Student: A tryptophan sits on a strand at this site, flanked by leucines and close to a glutamate. It belongs to our target, protein phosphatase 1 regulatory subunit 7 from leotiomyceta, possibly just one domain of it.

The target sequence is: MLTEVQEIENLDTLTGLEELWLGKNKITELKNISHLSNLKILSIQSNRLPQITGLSNLPNLEELYISHNALTEISGLDSNVNLRVLDISNNKITHLANIGPLEHLEELWASSNLLSSFEEVERELAKKKELNTVYFEMNPLQLRSPALYRNKVRLGLPQIQQIDASMCQPFPLF

The starting minibinder, 65 residues long, is: GIKSYFFKNEEEQQAALSSIRKELGQYVTKLVAYPDDKDPDILTVELYVNIDGEKTLYILSYKKQ

How do they meet?

Tutor: Every structure and effect here comes from a computer model's assessment of the interface, not from measurement. The binder's second strand forms backbone hydrogen bonds along the target from Glu18 to that tryptophan, Trp21. Its helix reaches target Asn10, and its tail lies along the target's N-terminus. Mutations are always in the binder, each made on the template, meaning the best design so far.

Student: Loop residue Val28 rests on target Leu14 and shares a backbone hydrogen bond with target Leu17. Would V28I be expected to help or hurt?

Tutor: Help, and this mutant becomes the template. Ile28 itself only grazes the target, but the pose shifts: binder Arg21 reaches target Leu14, and binder Leu31 and Ala33 reach target Leu2, while some other contacts go. The gain probably comes from that repositioning.

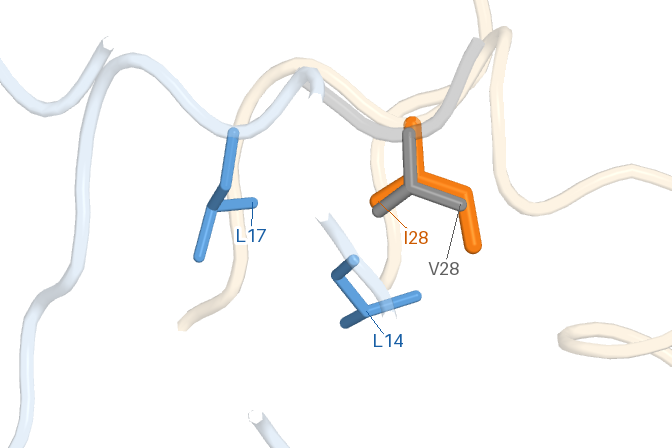
V28I beside target Leu14 and Leu17, with the old side chain gray, the new one orange and target residues blue. These views use one predicted model apiece and draw its polar contacts as dashes; the text goes by what most predictions agree on, which may be fewer bonds.

Student: Arg21 now leans on target Leu14, Glu10 brushes target Met1, and Tyr34 skims target Gly23 and Asn25. Is E10T/R21S/Y34H predicted to be the better binder?

Tutor: No, predicted comparable, so the template stays. Ser21 hydrogen-bonds to the backbone of target Thr13, Thr10 has no steady contact, and His34 remains peripheral. The original side chains seem dispensable, though opposing effects could cancel.

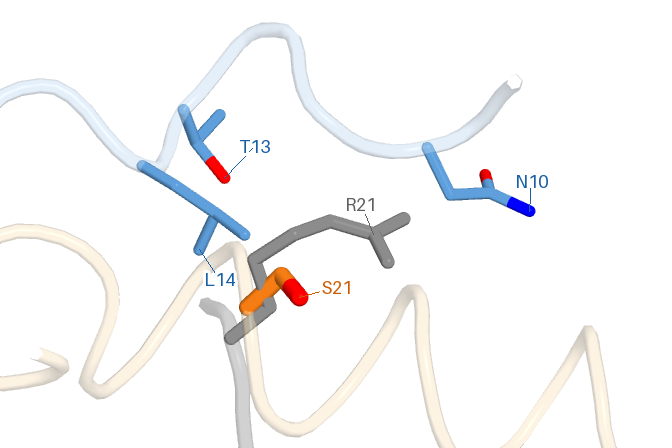
R21S near target Asn10, Thr13 and Leu14.

Student: Is R21F, replacing that same arginine on target Leu14, modelled as tighter or looser than the template?

Tutor: Tighter, and it is carried forward. Phe21 covers target Asn10, Leu11 and Leu14, with a backbone hydrogen bond to target Thr13, and binder Ile28 settles onto target Leu14. A nonpolar ring likely buries these leucines better than a flexible, charged arginine.

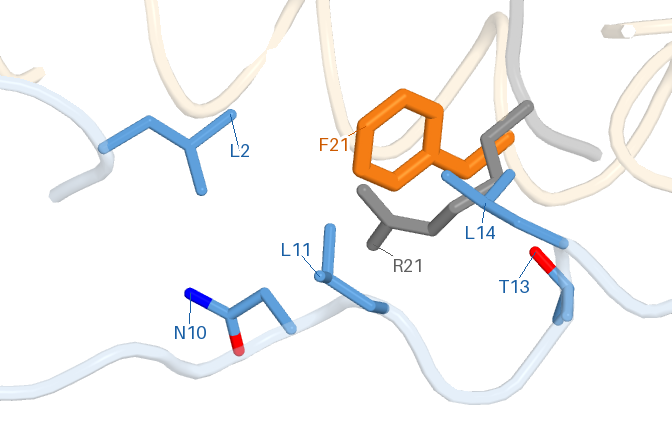
R21F among target Asn10, Leu11, Thr13 and Leu14.

Student: Ser18, in the helix, has no steady partner. Should S18L help or hurt?

Tutor: Neither, really, in the prediction, and it is not kept. Leu18 meets target Met1 and Asn10, and binder Leu17 and Phe21 also reach that methionine. The extra contact brings no clear benefit.

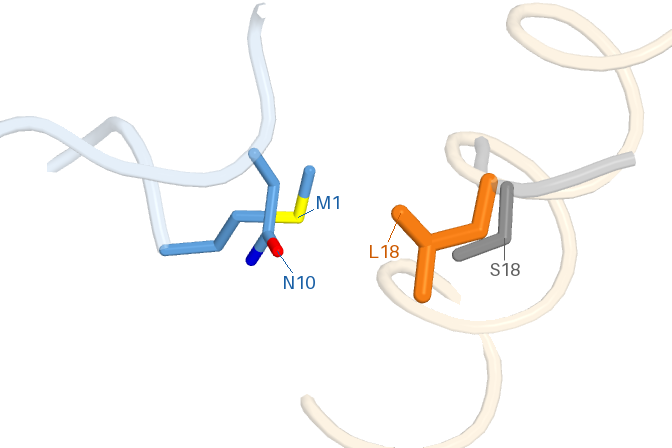
S18L beside target Met1 and Asn10.

Student: Gln14 lies against target Met1. Is Q14E predicted to bind better?

Tutor: No, about the same, so the template stands. Glu14 keeps that contact, and binder Leu17 joins it. The side chains are similar in shape, and the new charge forms no salt bridge.

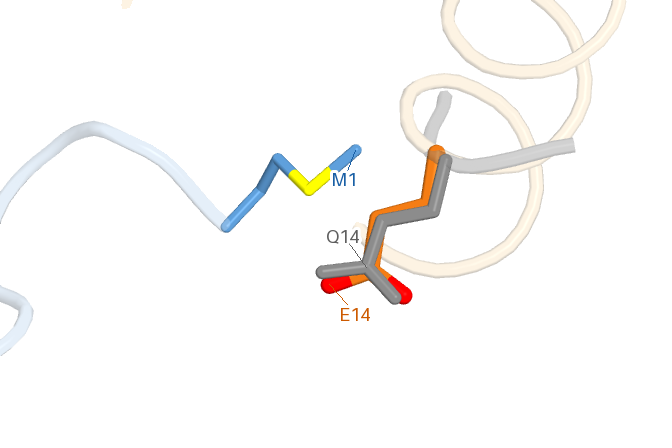
Q14E next to target Met1.

Student: Q14E/L17V/S18L combines those two with a change at binder Leu17, which, like Ser18, lacks a steady contact; Gln14 touches target Met1. Tighter or looser?

Tutor: Predicted tighter, and all three enter the template. Binder Glu14, Val17, Leu18 and Phe21 surround target Met1, while binder Gln13 hydrogen-bonds to its backbone. The helix seems to cradle the methionine. Since L17V is not tested alone, the cause could be the valine or the combination.

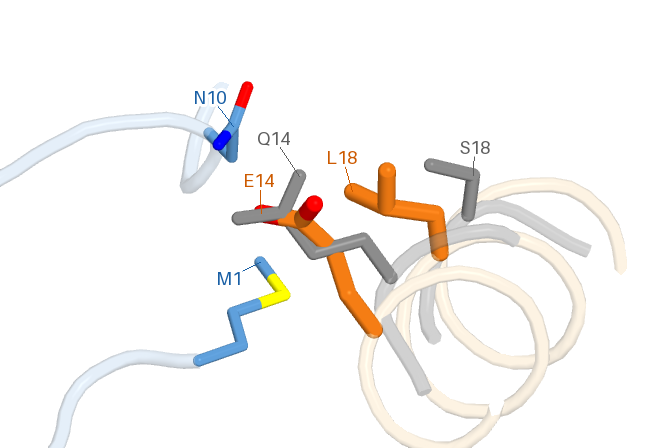
Q14E and S18L with target Met1 and Asn10.

Student: Leu31 contacts target Leu2 and Leu20, and its backbone pairs with target Glu19 and Trp21. Would L31V help or hurt in the model?

Tutor: Neither, really, so leucine stays. Val31 preserves the pairing and touches target Leu17 and Leu20. A smaller hydrophobic residue apparently serves as well.

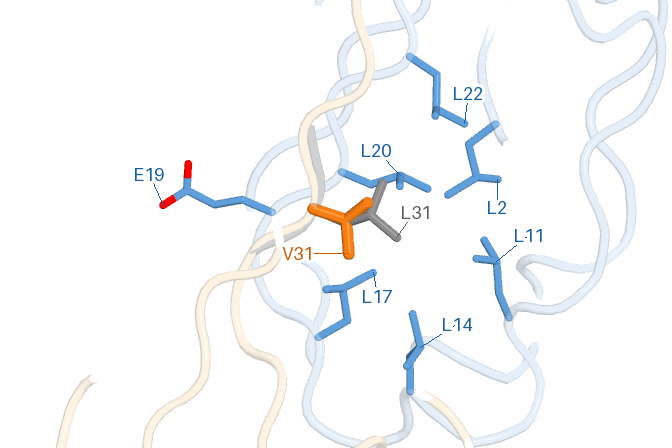
L31V amid target Leu2, Leu17 and Leu20.

Student: And L31R, at that same spot between target Leu2 and Leu20: is it predicted to be the better binder?

Tutor: No, predicted far worse, and it is dropped. Arg31 keeps the pairing, touches target Leu11 and Leu20 and hydrogen-bonds to the backbone of target Leu2. But binder Gln13, Glu14 and Val17 lose target Met1. Placing a charge among leucines is probably costly, and seems to disturb the cradle too.

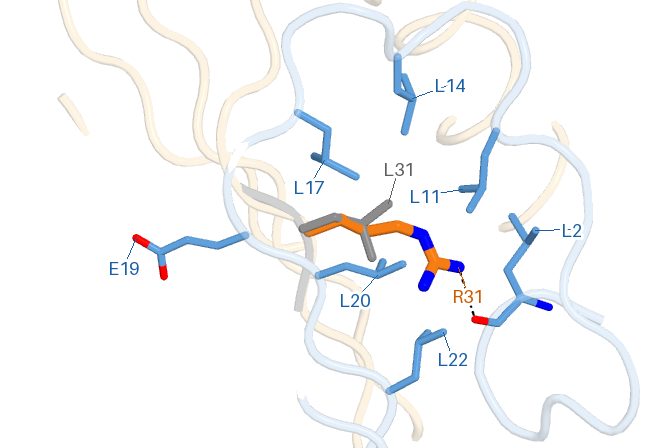
L31R amid target Leu2, Leu11 and Leu20.

Student: Ile28 sits on target Leu14. Is the reversal, I28V, expected to be tighter or looser?

Tutor: Neither; predicted affinity matches the template, which keeps isoleucine. Val28 touches the same leucine. Perhaps the remodelled helix now holds the pose without the extra methyl group.

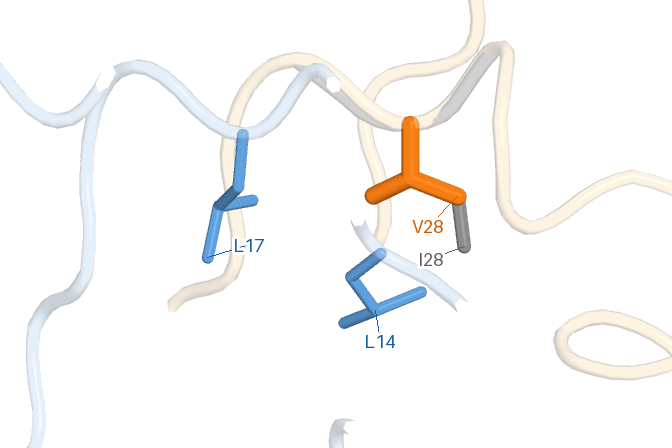
I28V near target Leu14 and Leu17.

Student: Phe21 spans target Met1, Asn10, Leu11 and Leu14. Lys30 lies on target Trp21 and forms a salt bridge with target Glu19, while Tyr62 grazes the N-terminus. Would F21Y/K30G/Y62T help or hurt?

Tutor: Hurt, by a large predicted margin, so it is discarded. Tyr21 loses target Met1 and the hydrogen bond to target Thr13, Gly30 gives up both salt bridge and tryptophan, and Thr62 has no steady partner. Glycine also tends to weaken strands, but the blame cannot be divided.

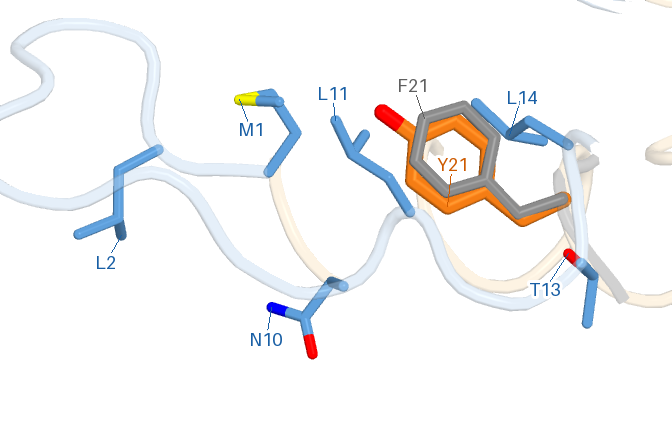
F21Y among target Met1, Asn10, Leu11 and Leu14.

Student: Gln26 shares a backbone hydrogen bond with target Thr13. Is Q26K predicted to bind better?

Tutor: No, predicted comparable, and the template is unchanged. Lys26 only skims target Thr13, Thr15 and Gly16, which suggests that the lost bond matters little.

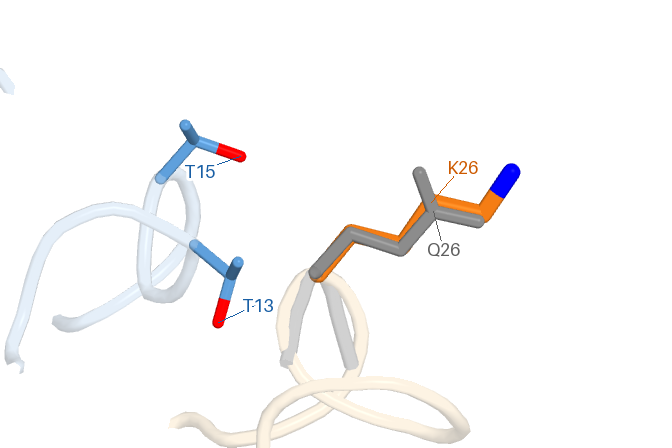
Q26K near target Thr13 and Thr15.

Student: Glu10 just brushes target Met1. Is E10R modelled as tighter or looser?

Tutor: Neither, so glutamate remains. Arg10 hydrogen-bonds to the backbone of target Thr3, but a bond at the rim may merely replace one with water.

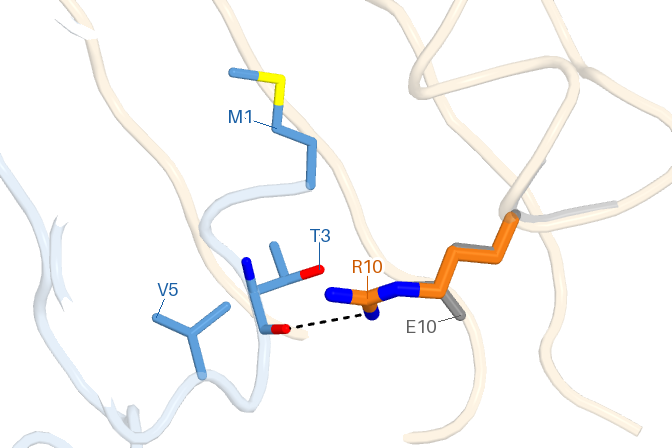
E10R near target Met1, Thr3 and Val5.

Student: Gln26 bonds to target Thr13, Ile28 rests on target Leu14, and Tyr62 has only glancing contacts. Should Q26N/I28R/Y62E help or hurt?

Tutor: Hurt badly, the model says, and none is kept. Asn26 hydrogen-bonds to target Thr15, Arg28 forms a salt bridge with target Glu18, and Glu62 has no steady contact. The pose shifts, opening the cradle and bringing binder Glu10 and Glu14 near target Glu9. Lost nonpolar contact and charge repulsion plausibly outweigh the new bonds, though no single mutation can be blamed.

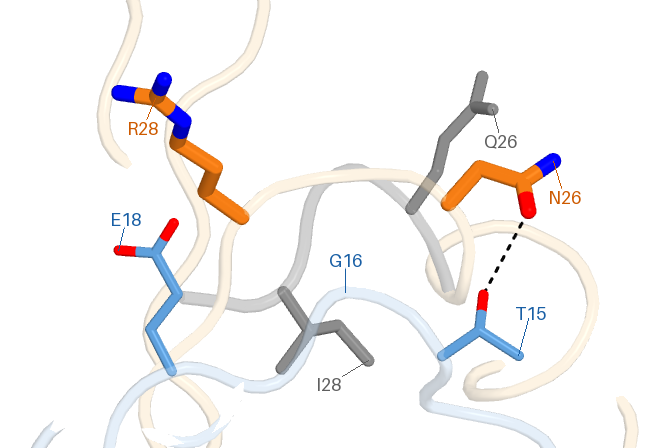
I28R and Q26N near target Thr15, Gly16 and Glu18, with the old binder laid onto the new pose.

Student: Glu14 touches target Met1, while Lys30 and Lys64 form salt bridges with target Glu19 and Glu4, respectively. Is E14R/K30L/K64E predicted to be the better binder?

Tutor: No, predicted far worse, so the template holds. Leu30 still touches target Glu19 and Trp21, but both salt bridges vanish, Glu64 loses contact and Arg14 hardly reaches the methionine. Removing lysines that face acidic residues is a likely cost, although all three changes could contribute.

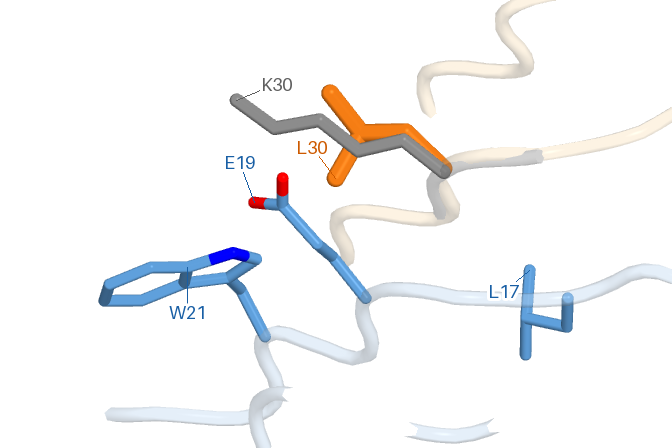
K30L beside target Leu17, Glu19 and Trp21.

Student: Ala33 touches target Leu2 and pairs its backbone with target Trp21. Would A33Q be tighter or looser?

Tutor: Looser in the prediction, so alanine stays. Gln33 adds hydrogen bonds to target Asn25 and the backbone of target Leu2 and Thr3, yet binder Gln13 and Phe21 lose target Met1. The larger side chain may nudge the N-terminus out of place.

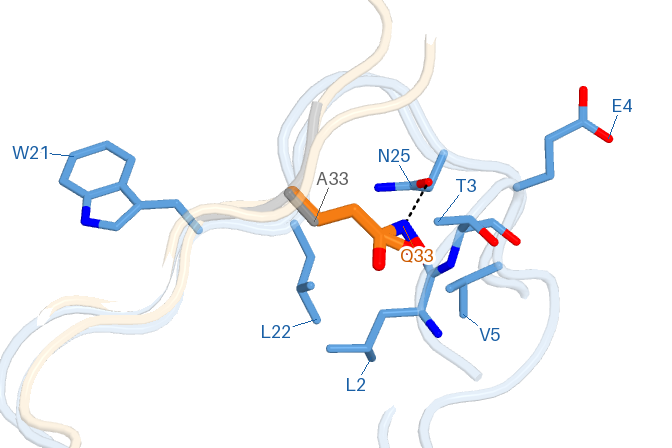
A33Q among target Leu2, Thr3, Trp21 and Asn25.

Student: What about E14Q/K30R/A33F, changing residues that touch, in order, target Met1, target Glu19 and Trp21, and target Leu2? Help or hurt?

Tutor: It is predicted to hurt greatly and is set aside. Arg30 retains the salt bridge, Gln14 loses contact, and Phe33 meets target Val5 and Leu22 instead of Leu2. Binder Phe21 and Leu31 also lose the N-terminus. Crowding at position 33 would fit the glutamine result, but is not isolated here.

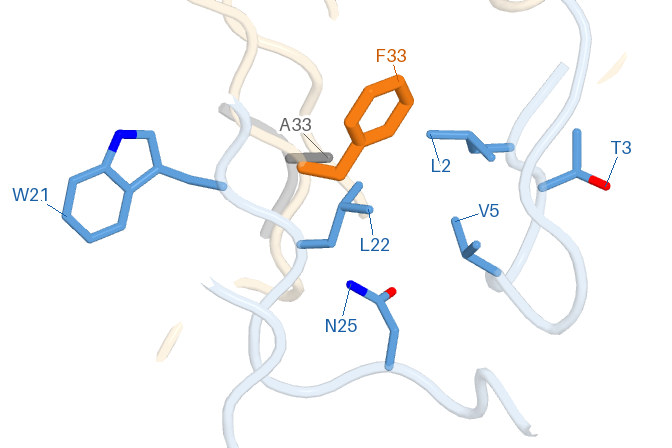
A33F among target Leu2, Val5, Trp21 and Leu22.

Student: Val32 lies against target Trp21. Is V32I predicted to bind better?

Tutor: No, comparable, and valine is retained. Ile32 touches the same ring. Both are branched, nonpolar residues suited to strands, and the extra carbon seems to add little.

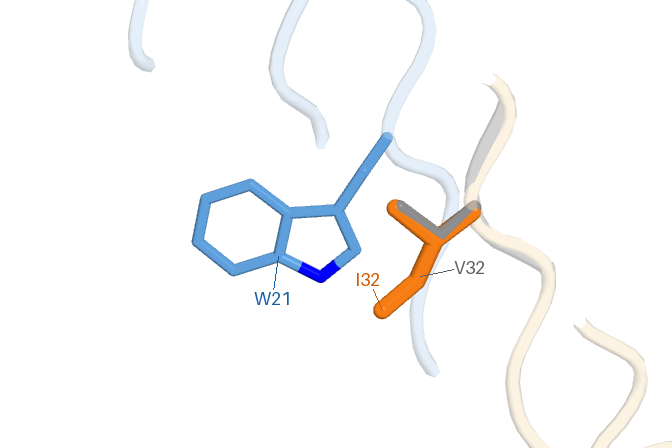
V32I against target Trp21.

Student: Take K30Y alone, replacing the lysine that lies on target Trp21 and bridges to target Glu19. Tighter or looser?

Tutor: Predicted much looser, so lysine stays. Tyr30 touches both residues but forms no salt bridge, which points to the charge as important. The mutants carrying glycine or leucine here fit that reading. The one with arginine keeps the bridge, so its setback may come from its other mutations.

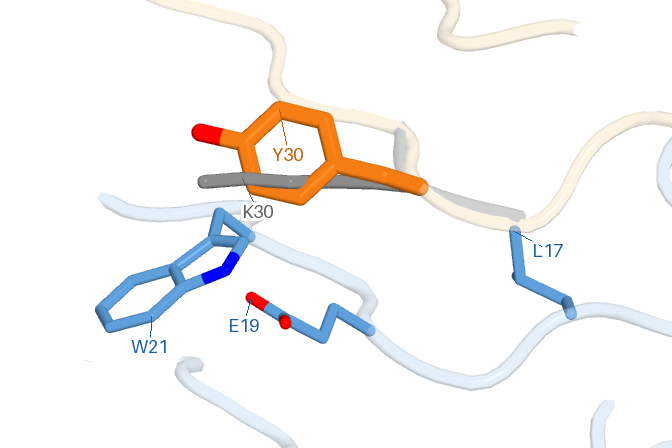
K30Y beside target Leu17, Glu19 and Trp21.

Student: Glu14 contacts target Met1, Gly25 skims target Thr13 through Thr15, and Thr29 pairs its backbone with target Glu18 and Glu19. Would E14M/G25T/T29D help or hurt?

Tutor: Hurt, with a large predicted loss, and it is not adopted. Met14 keeps the methionine contact, Thr25 presses on target Thr13 and Leu14, and Asp29 stays paired. However, binder Gln13 and Phe21 lose their hydrogen bonds to the target. Aspartate near two glutamates may be repelled, or threonine may crowd the helix end; the contacts cannot settle which.

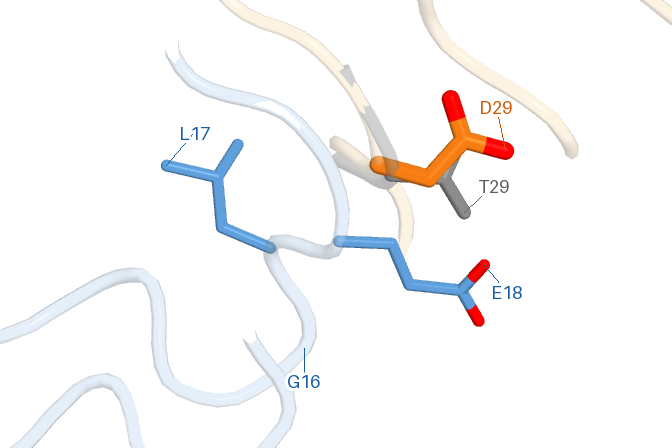
T29D near target Gly16, Leu17 and Glu18.

Student: Which design comes out best overall?

Tutor: The one carrying Q14E/L17V/S18L/R21F/V28I, predicted to bind far better than the start, with a confidently modelled interface.

Its sequence is: GIKSYFFKNEEEQEAAVLSIFKELGQYITKLVAYPDDKDPDILTVELYVNIDGEKTLYILSYKKQ

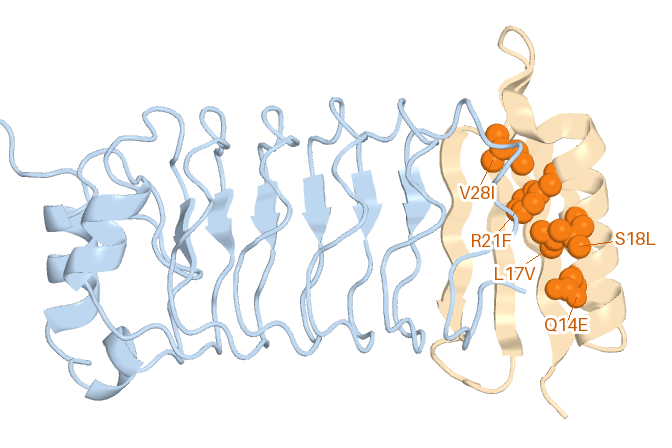
The final complex, with the target pale blue, the binder pale orange and side chains that differ from the start as orange spheres.

Student: So what does this target want from a binder?

Tutor: The predictions favor a strand, binder positions 29 to 33, paired with the target from Glu18 to Trp21. Position 30 prefers lysine, able to lie on that tryptophan while bridging to target Glu19. Position 31 suits leucine or valine among the target's leucines, position 32 valine or isoleucine against the tryptophan, and position 33 a small alanine.

On the helix, they favor phenylalanine at 21 over target Leu11 and Leu14, with Glu14, Val17 and Leu18 together enclosing target Met1. Isoleucine or valine at 28 covers target Leu14, and Lys64 offers a salt bridge to target Glu4, though its worth is not isolated. Positions 10 and 26 accept the single changes tried.

The predictions argue against a charge at 31, bulk at 33, losing the positive charge at 30, and new polar bonds that come at the expense of the hold on target Met1.